Changing a minibinder against an HxlR family regulator

The starting design was a 79-residue minibinder with three helices, set against a bacterial transcriptional regulator of the HxlR family. All structures and effects described here came from computation and not from experiment.

Target: MKKQRKPSDFCCPVELTLNVIGGKWKSVILFYLINKGTLRFNEFRRLMPRITLQMLTNQLRELEVDGVVHREVYPQVPPKVEYSLTPFGKSLEPIILLMLEWGRRHEKRLLAGTGEGAEAPLEEMGAPVEVPVRPPRRAYPGRA

Starting design: MEEELSEEEKERRYREFERRLREIERKYKKKYKKMSEEEKEEFEEQLYAYIYFTLDSLGRKGVFEEASRIWRKILRRLR

Structure prediction before any mutation:
Amino acid sequence: MKKQRKPSDFCCPVELTLNVIGGKWKSVILFYLINKGTLRFNEFRRLMPRITLQMLTNQLRELEVDGVVHREVYPQVPPKVEYSLTPFGKSLEPIILLMLEWGRRHEKRLLAGTGEGAEAPLEEMGAPVEVPVRPPRRAYPGRA
Amino acid sequence: MEEELSEEEKERRYREFERRLREIERKYKKKYKKMSEEEKEEFEEQLYAYIYFTLDSLGRKGVFEEASRIWRKILRRLR
Repeated sequence: MKKQRKPSDFCCPVELTLNVIGGKWKSVILFYLINKGTLRFNEFRRLMPRITLQMLTNQLRELEVDGVVHREVYPQVPPKVEYSLTPFGKSLEPIILLMLEWGRRHEKRLLAGTGEGAEAPLEEMGAPVEVPVRPPRRAYPGRA
Repeated sequence: MEEELSEEEKERRYREFERRLREIERKYKKKYKKMSEEEKEEFEEQLYAYIYFTLDSLGRKGVFEEASRIWRKILRRLR
């Protein structure tokens, strides 16, 4: 009589990690918490202006459910909602920092959308170093 | 096993939440219009988060719609 999740339910432990930090926003949220410590809800919006209020609340709720972030609500005037990493969440720091390093190292290639060696580009490979300007308009509150 | 709050406790917390919102609205009645755009944005976003997560902690359905409704109503009164 065995009815538990088995290790074989995941092909690779990397899947377990991705269940926690997968997607665009969760890893970025974690990076800012590692870098800044405690952040108020609106401070995430300032750091990630393209994330919608709805998306941010959903992402933070999922990270809280997974035991990675801690939420503190201060029923003061003005109201304050803060987030910080749990001890479990802090254990992700080495992973998040390696993601940052890899992204920085390969920024030009990744923004160009092609492999460096395969396209052996000439002057045209001088694709902009800057990140994409904004998320799609529909990611922002107020446009459906 | 995270036990949900009793219905009595949820009701008590909802009443406290309502009192807090009225207090916030009263305190900011005159202040809000005089705040900078940055101060208004910070206040509005923190208020949204407070409303959303309070409703979510009470196990309500449709939290995004309810939170947005309450949030817009308060902001309309302050503006």

The binder's first helix lay along the target loop from Pro75 to Pro79. Its second helix crossed the site, placing Tyr48, Ala49, Tyr50, Tyr52 and Phe53 on a largely nonpolar surface, while its Glu42, Glu45 and Asp56 formed salt bridges with target Arg40, Arg45 and Arg61, respectively. From the third helix, Phe64 and Trp71 reached target Gln54 and Leu53. Each mutant was made from, and compared with, the best design so far, called the reference.

The first mutant, Tyr48Gln with Tyr52Ala, ranked far lower than the starting design. Both binder tyrosines had rested on target Thr57, and Tyr48 also covered target Leu53. The mutant could not be placed reliably on the target, perhaps because glutamine and alanine offer much less nonpolar surface than aromatic rings.

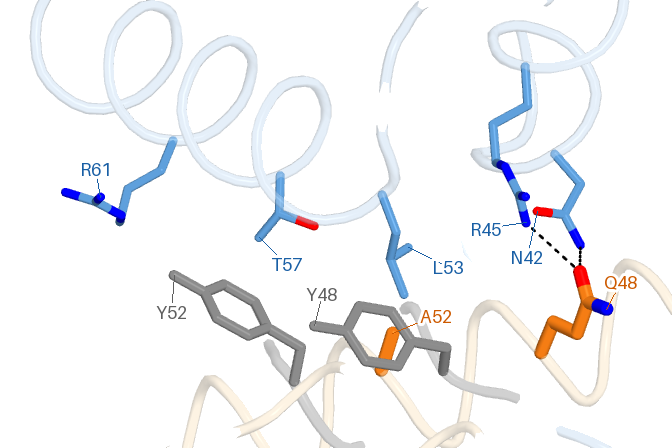
Tyr48Gln and Tyr52Ala near target Leu53 and Thr57, with old side chains gray, new ones orange and target residues blue. Only one of the repeated predictions is pictured each time, with dashes for its possible hydrogen bonds; the text counts only contacts that most of the models share.

Gln46Glu with Leu47Tyr was expected to be a much weaker binder. The binder's Gln46 had hydrogen bonded to target Asn42 and the backbone of target Val81, whereas its Leu47 only grazed target Pro79. No dependable complex emerged, so the loss of the amide could not be separated from the added bulk of tyrosine.

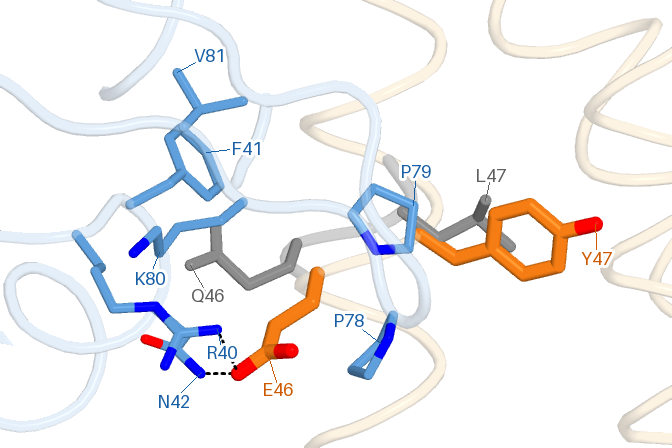
Gln46Glu and Leu47Tyr with target Asn42, Pro79 and Val81.

Arg20Lys with Asp56His ranked lower, and its binding mode was uncertain. In the reference, binder Arg20 hydrogen bonded to the backbone of target Pro75, and binder Asp56 paired with target Arg61. Lysine keeps a positive charge, but histidine cannot replace the negative one, making the salt bridge a plausible loss.

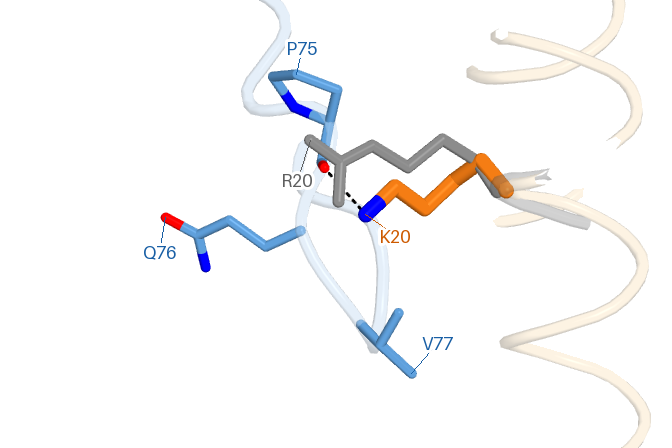
Arg20Lys beside target Pro75, Gln76 and Val77.

Combining Lys27Arg, Glu45Phe and Tyr48Asn gave a far lower rank. The original side chains had met target Val77, Arg45 and Leu53, respectively. The mutant's placement was unreliable, but it had given up both an acid facing an arginine and a ring covering nonpolar surface, and either could have mattered.

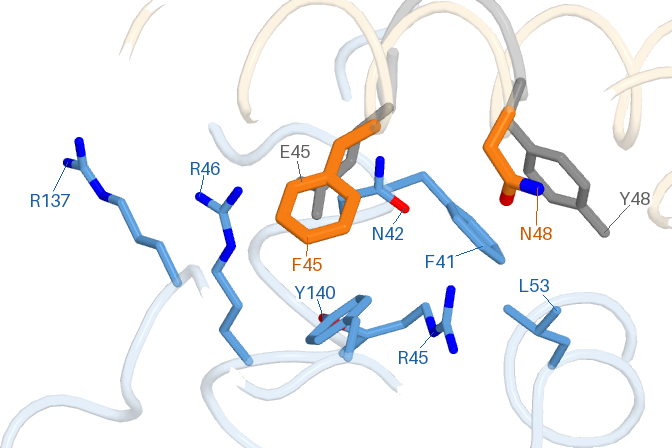
Arg-facing position 45 and nearby position 48 of the binder, showing Glu45Phe and Tyr48Asn with target Asn42, Arg45 and Leu53.

Arg20His with Phe64His was expected to be a stronger binder and became the reference. Binder His20 hydrogen bonded to the backbones of target Pro75 and Gln76, where arginine had reached only Pro75. Binder His64 stayed against target Gln54 and added a hydrogen bond to target Asn58. A ring with polar nitrogens appeared to suit both spots, although neither change was tested alone.

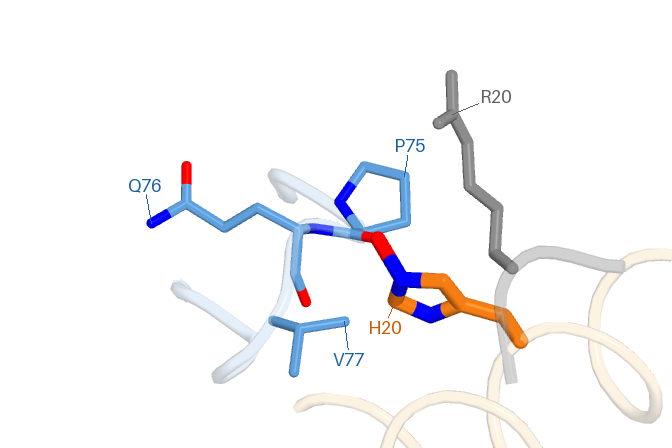
Arg20His beside target Pro75, Gln76 and Val77.

The mutant carrying Glu3Thr, Phe53Arg and His64Val ranked far lower and had no convincing fit to the target. Binder Glu3 had made no lasting contact, but Phe53 had lain against target Thr57, Arg61, Arg71 and Tyr83, where another arginine would probably be repelled. Valine at binder position 64 also could not supply the hydrogen bond to target Asn58.

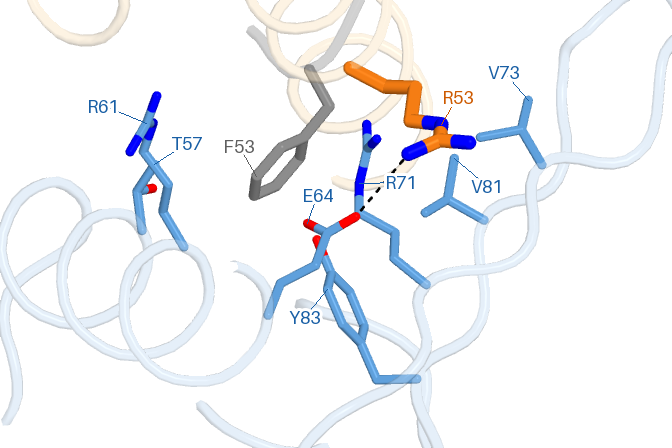
Phe53Arg among target Thr57, Arg61, Arg71 and Tyr83.

A much weaker binder was predicted for Gln46Arg with Arg72Ala. Binder Gln46 had sat against target Asn42, hydrogen bonding to the backbone of target Phe41, while binder Arg72 had no steady partner. The mutant's position was unresolved, though a long cation near target Arg40 seemed a likely difficulty.

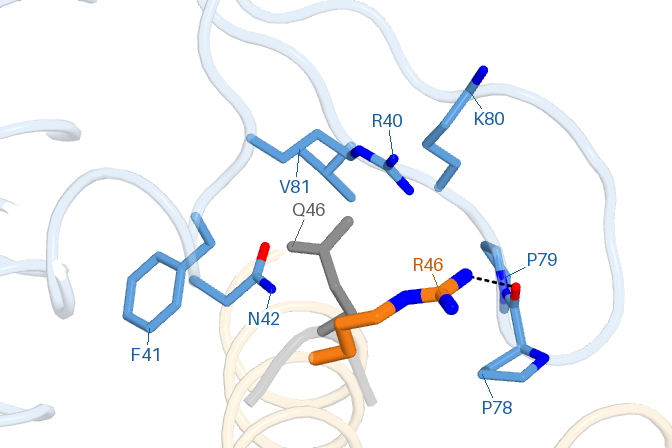
Gln46Arg with target Arg40, Phe41 and Asn42.

Glu45Asp, Phe53Trp and His64Glu together ranked about level with the reference and were not kept. Binder Asp45 preserved the salt bridge to target Arg45 and picked up target Phe41. The tryptophan left target Thr57, reached Leu60 and hydrogen bonded to Tyr83, while the new glutamate lost the bond to target Asn58. Gains and losses may have cancelled.

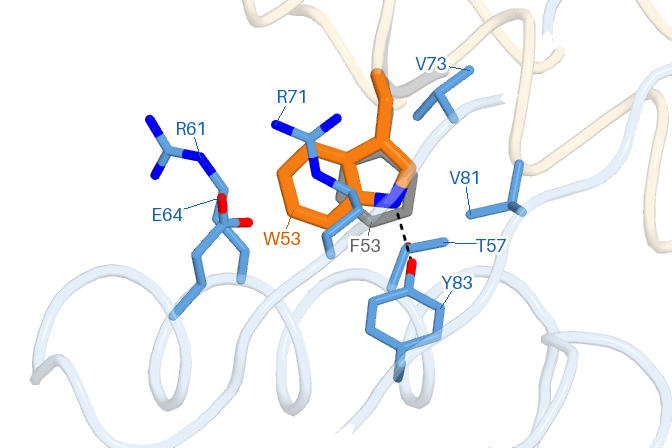
Phe53Trp among target Thr57, Arg61, Arg71 and Tyr83.

Tyr50Thr with Phe53Met ranked far lower, with no trustworthy model of the complex. Binder Tyr50 had spanned target Val73 and Pro79, a reach that threonine probably lacks. Methionine also replaced the ring beside target Arg71 and Tyr83, so the drop could not be assigned to one position.

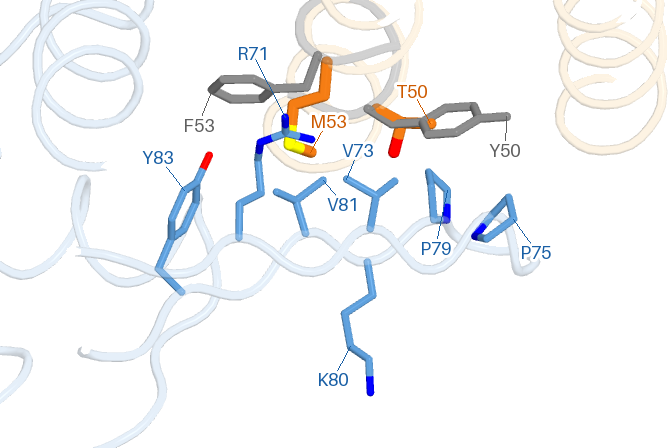
Tyr50Thr and Phe53Met near target Val73, Pro79 and Tyr83, with the mutant laid onto the earlier design's pose.

Glu44His with Asp56Asn was expected to bind much more weakly. Binder position 44 had no steady contact before or after. Binder Asn56 still touched target Arg61 but made no salt bridge, and binder His20 slipped off target Gln76. Since asparagine is close to aspartate in shape, the result suggested that the charge mattered, although Glu44His may have contributed.

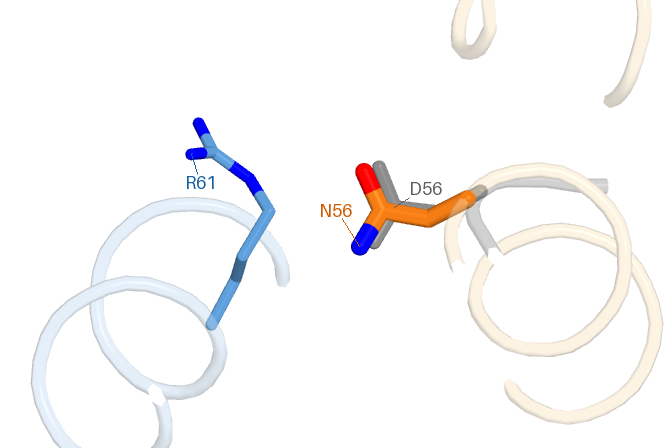
Asp56Asn beside target Arg61.

Lys27Gln with Glu45Asp ranked higher, and both changes entered the reference. Binder Gln27 lay on target Val77, as lysine had. The shorter binder Asp45 kept the salt bridge to target Arg45 and its contacts with Asn42 and Leu53, and added Phe41. A closer fit of the acid, or less positive charge facing an arginine-rich site, could explain the gain.

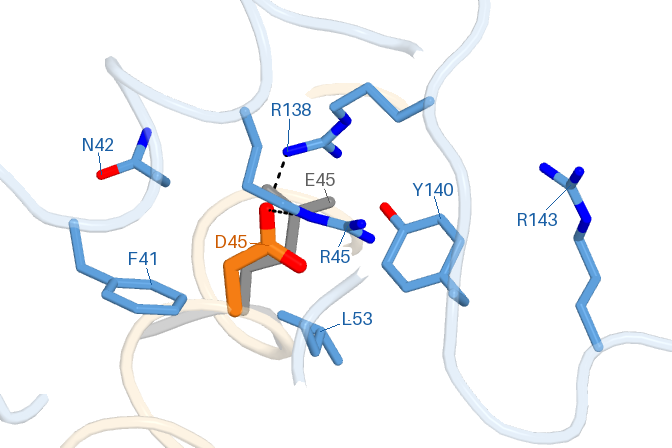
Glu45Asp with target Phe41, Asn42, Arg45 and Leu53.

For His20Asn, Gln27Arg and Phe53Glu, the rank was far lower. Binder Asn20 lost hold of target Pro75, although Arg27 gained a hydrogen bond to the backbone of target Val77. Binder Glu53 formed a salt bridge with target Arg71 and a hydrogen bond with Tyr83, but came close to the like charge of target Glu64. Binder Tyr28, Asp45 and Tyr52 also lost contacts, so the new bonds apparently did not offset a wider loosening.

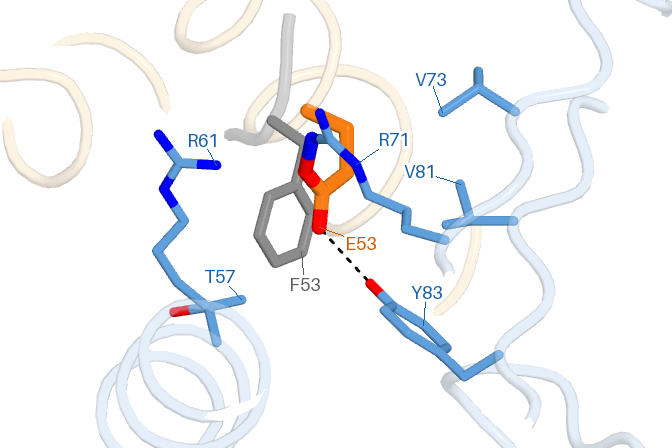
Phe53Glu among target Arg61, Arg71 and Tyr83.

Glu42Asp, Gln46Asp and Phe53Ser together were expected to give a stronger binder, and this mutant became the reference. Binder Asp42 switched its salt bridge from target Arg40 to Arg46, while binder Asp46 took over Arg40 and kept a hydrogen bond to target Asn42. Ser53 gave up most of the ring's packing but hydrogen bonded to target Arg71, which now also paired with binder Asp56. Binder Tyr52 lost touch with target Arg61. The extended charge pairing probably outweighed the lost packing, though no change was isolated.

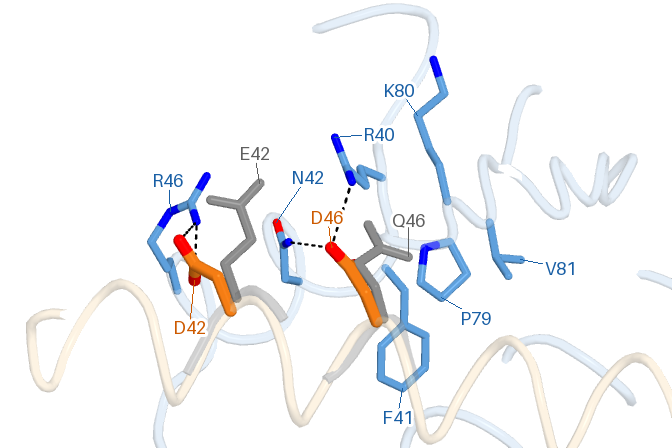
Glu42Asp and Gln46Asp with target Arg40, Asn42 and Arg46.

Arg22Lys, Glu23Lys and Lys30Glu left the rank essentially unchanged, and the reference stood. Binder positions 22 and 30 had no steady contact in either form. Binder Lys23 leaned on target Val77, which glutamate had only brushed, but this brought no evident benefit.

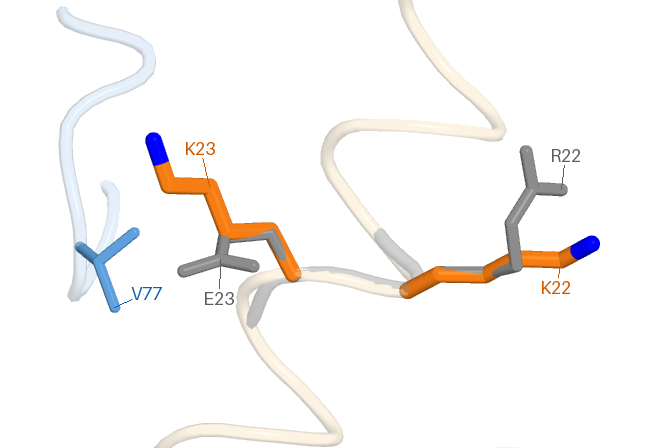
Arg22Lys and Glu23Lys with target Val77, the old binder laid onto the new pose.

Lys31Arg with Glu41Lys also ranked about the same and was set aside. Neither original binder residue had a steady target partner, and Arg31 found none. Binder Lys41 came near the like charge of target Arg45 without a clear penalty, perhaps because a flexible side chain at the rim can turn toward water.

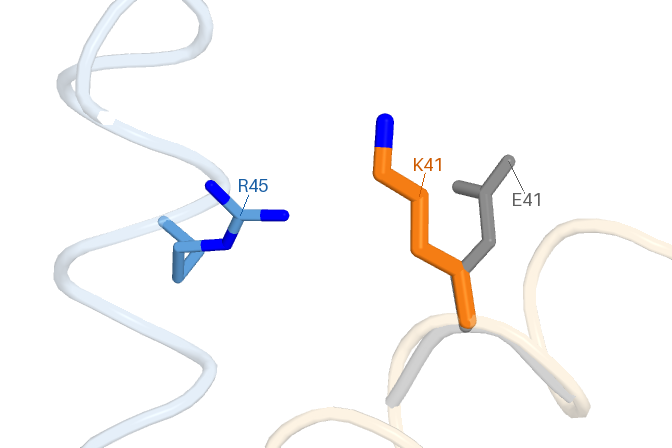
Glu41Lys near target Arg45.

Glu23Ala with Asp45Glu was expected to be a weaker binder. Binder position 23 barely reached target Val77 with either side chain. Binder Glu45 retained the salt bridge to target Arg45 but lost contact with target Asn42. This again pointed toward the shorter acid, though a second change accompanied it.

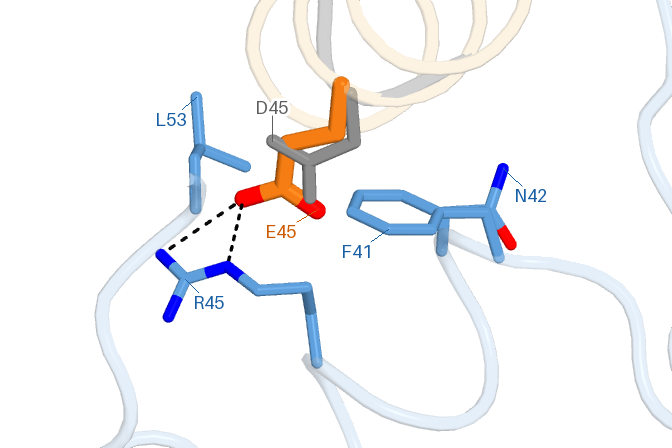
Asp45Glu with target Phe41, Asn42, Arg45 and Leu53.

Tyr28Met with Lys31Arg made no appreciable difference to the rank and was not adopted. Binder Met28 kept target Val77 but lost Pro78, while Arg31 brushed both. Binder Asp46 also gained a hydrogen bond to the backbone of target Asn42. These small shifts seemed to balance.

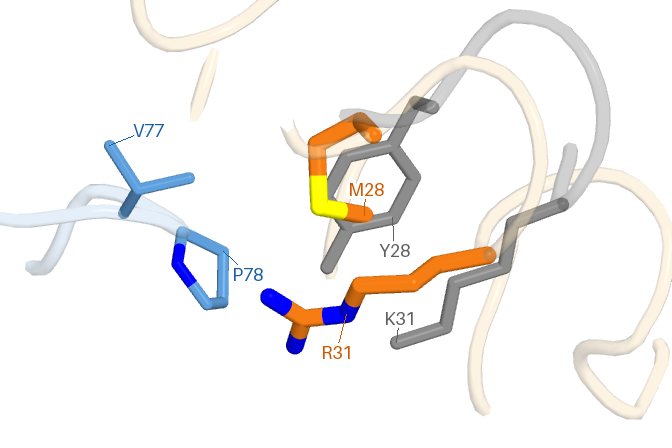
Tyr28Met and Lys31Arg beside target Val77 and Pro78.

The best design overall carried Arg20His, Lys27Gln, Glu42Asp, Glu45Asp, Gln46Asp, Phe53Ser and Phe64His. It ranked far higher than the starting design, and its interface was predicted with confidence.

Final design: MEEELSEEEKERRYREFERHLREIERQYKKKYKKMSEEEKEDFEDDLYAYIYSTLDSLGRKGVHEEASRIWRKILRRLR

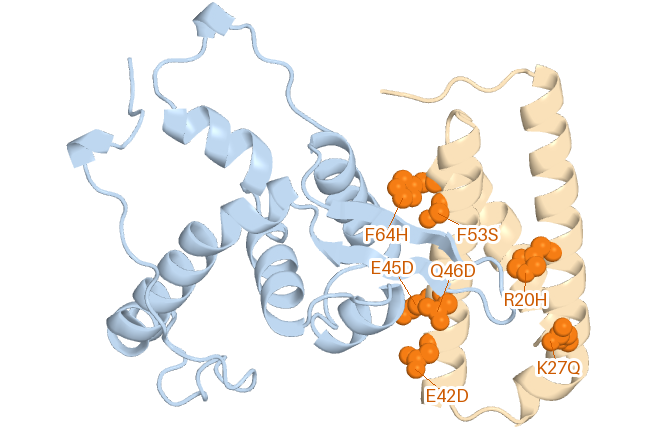
The final complex, with the target pale blue, the binder pale orange and side chains that differ from the start as orange spheres.

The predictions favored a second helix that answered the target's arginines with short acids: binder Asp42 for target Arg46, Asp45 for Arg45, Asp46 for Arg40, and Asp56 for Arg61 and Arg71. Between these, they favored keeping binder Tyr48, Tyr50 and Tyr52 over target Leu53, Thr57, Val73 and Pro79. Binder position 53 did not need a ring, since a small serine bonding to target Arg71 served in the best design. At the edges, histidines were favored at binder positions 20 and 64, for the target's loop backbone and Asn58, along with neutral glutamine at 27. Binder Ile24, Phe43, Ala49 and Trp71 supplied further packing but were never varied.

The predictions disfavored mutants that replaced those tyrosines with smaller residues, removed the charge at binder position 45 or 56, or put arginine at 46 or 53. Negative charge alone was not enough, since mutants with glutamate at 46 or 53 also ranked far lower. Because changes always came in groups, these preferences remained inferences about individual positions.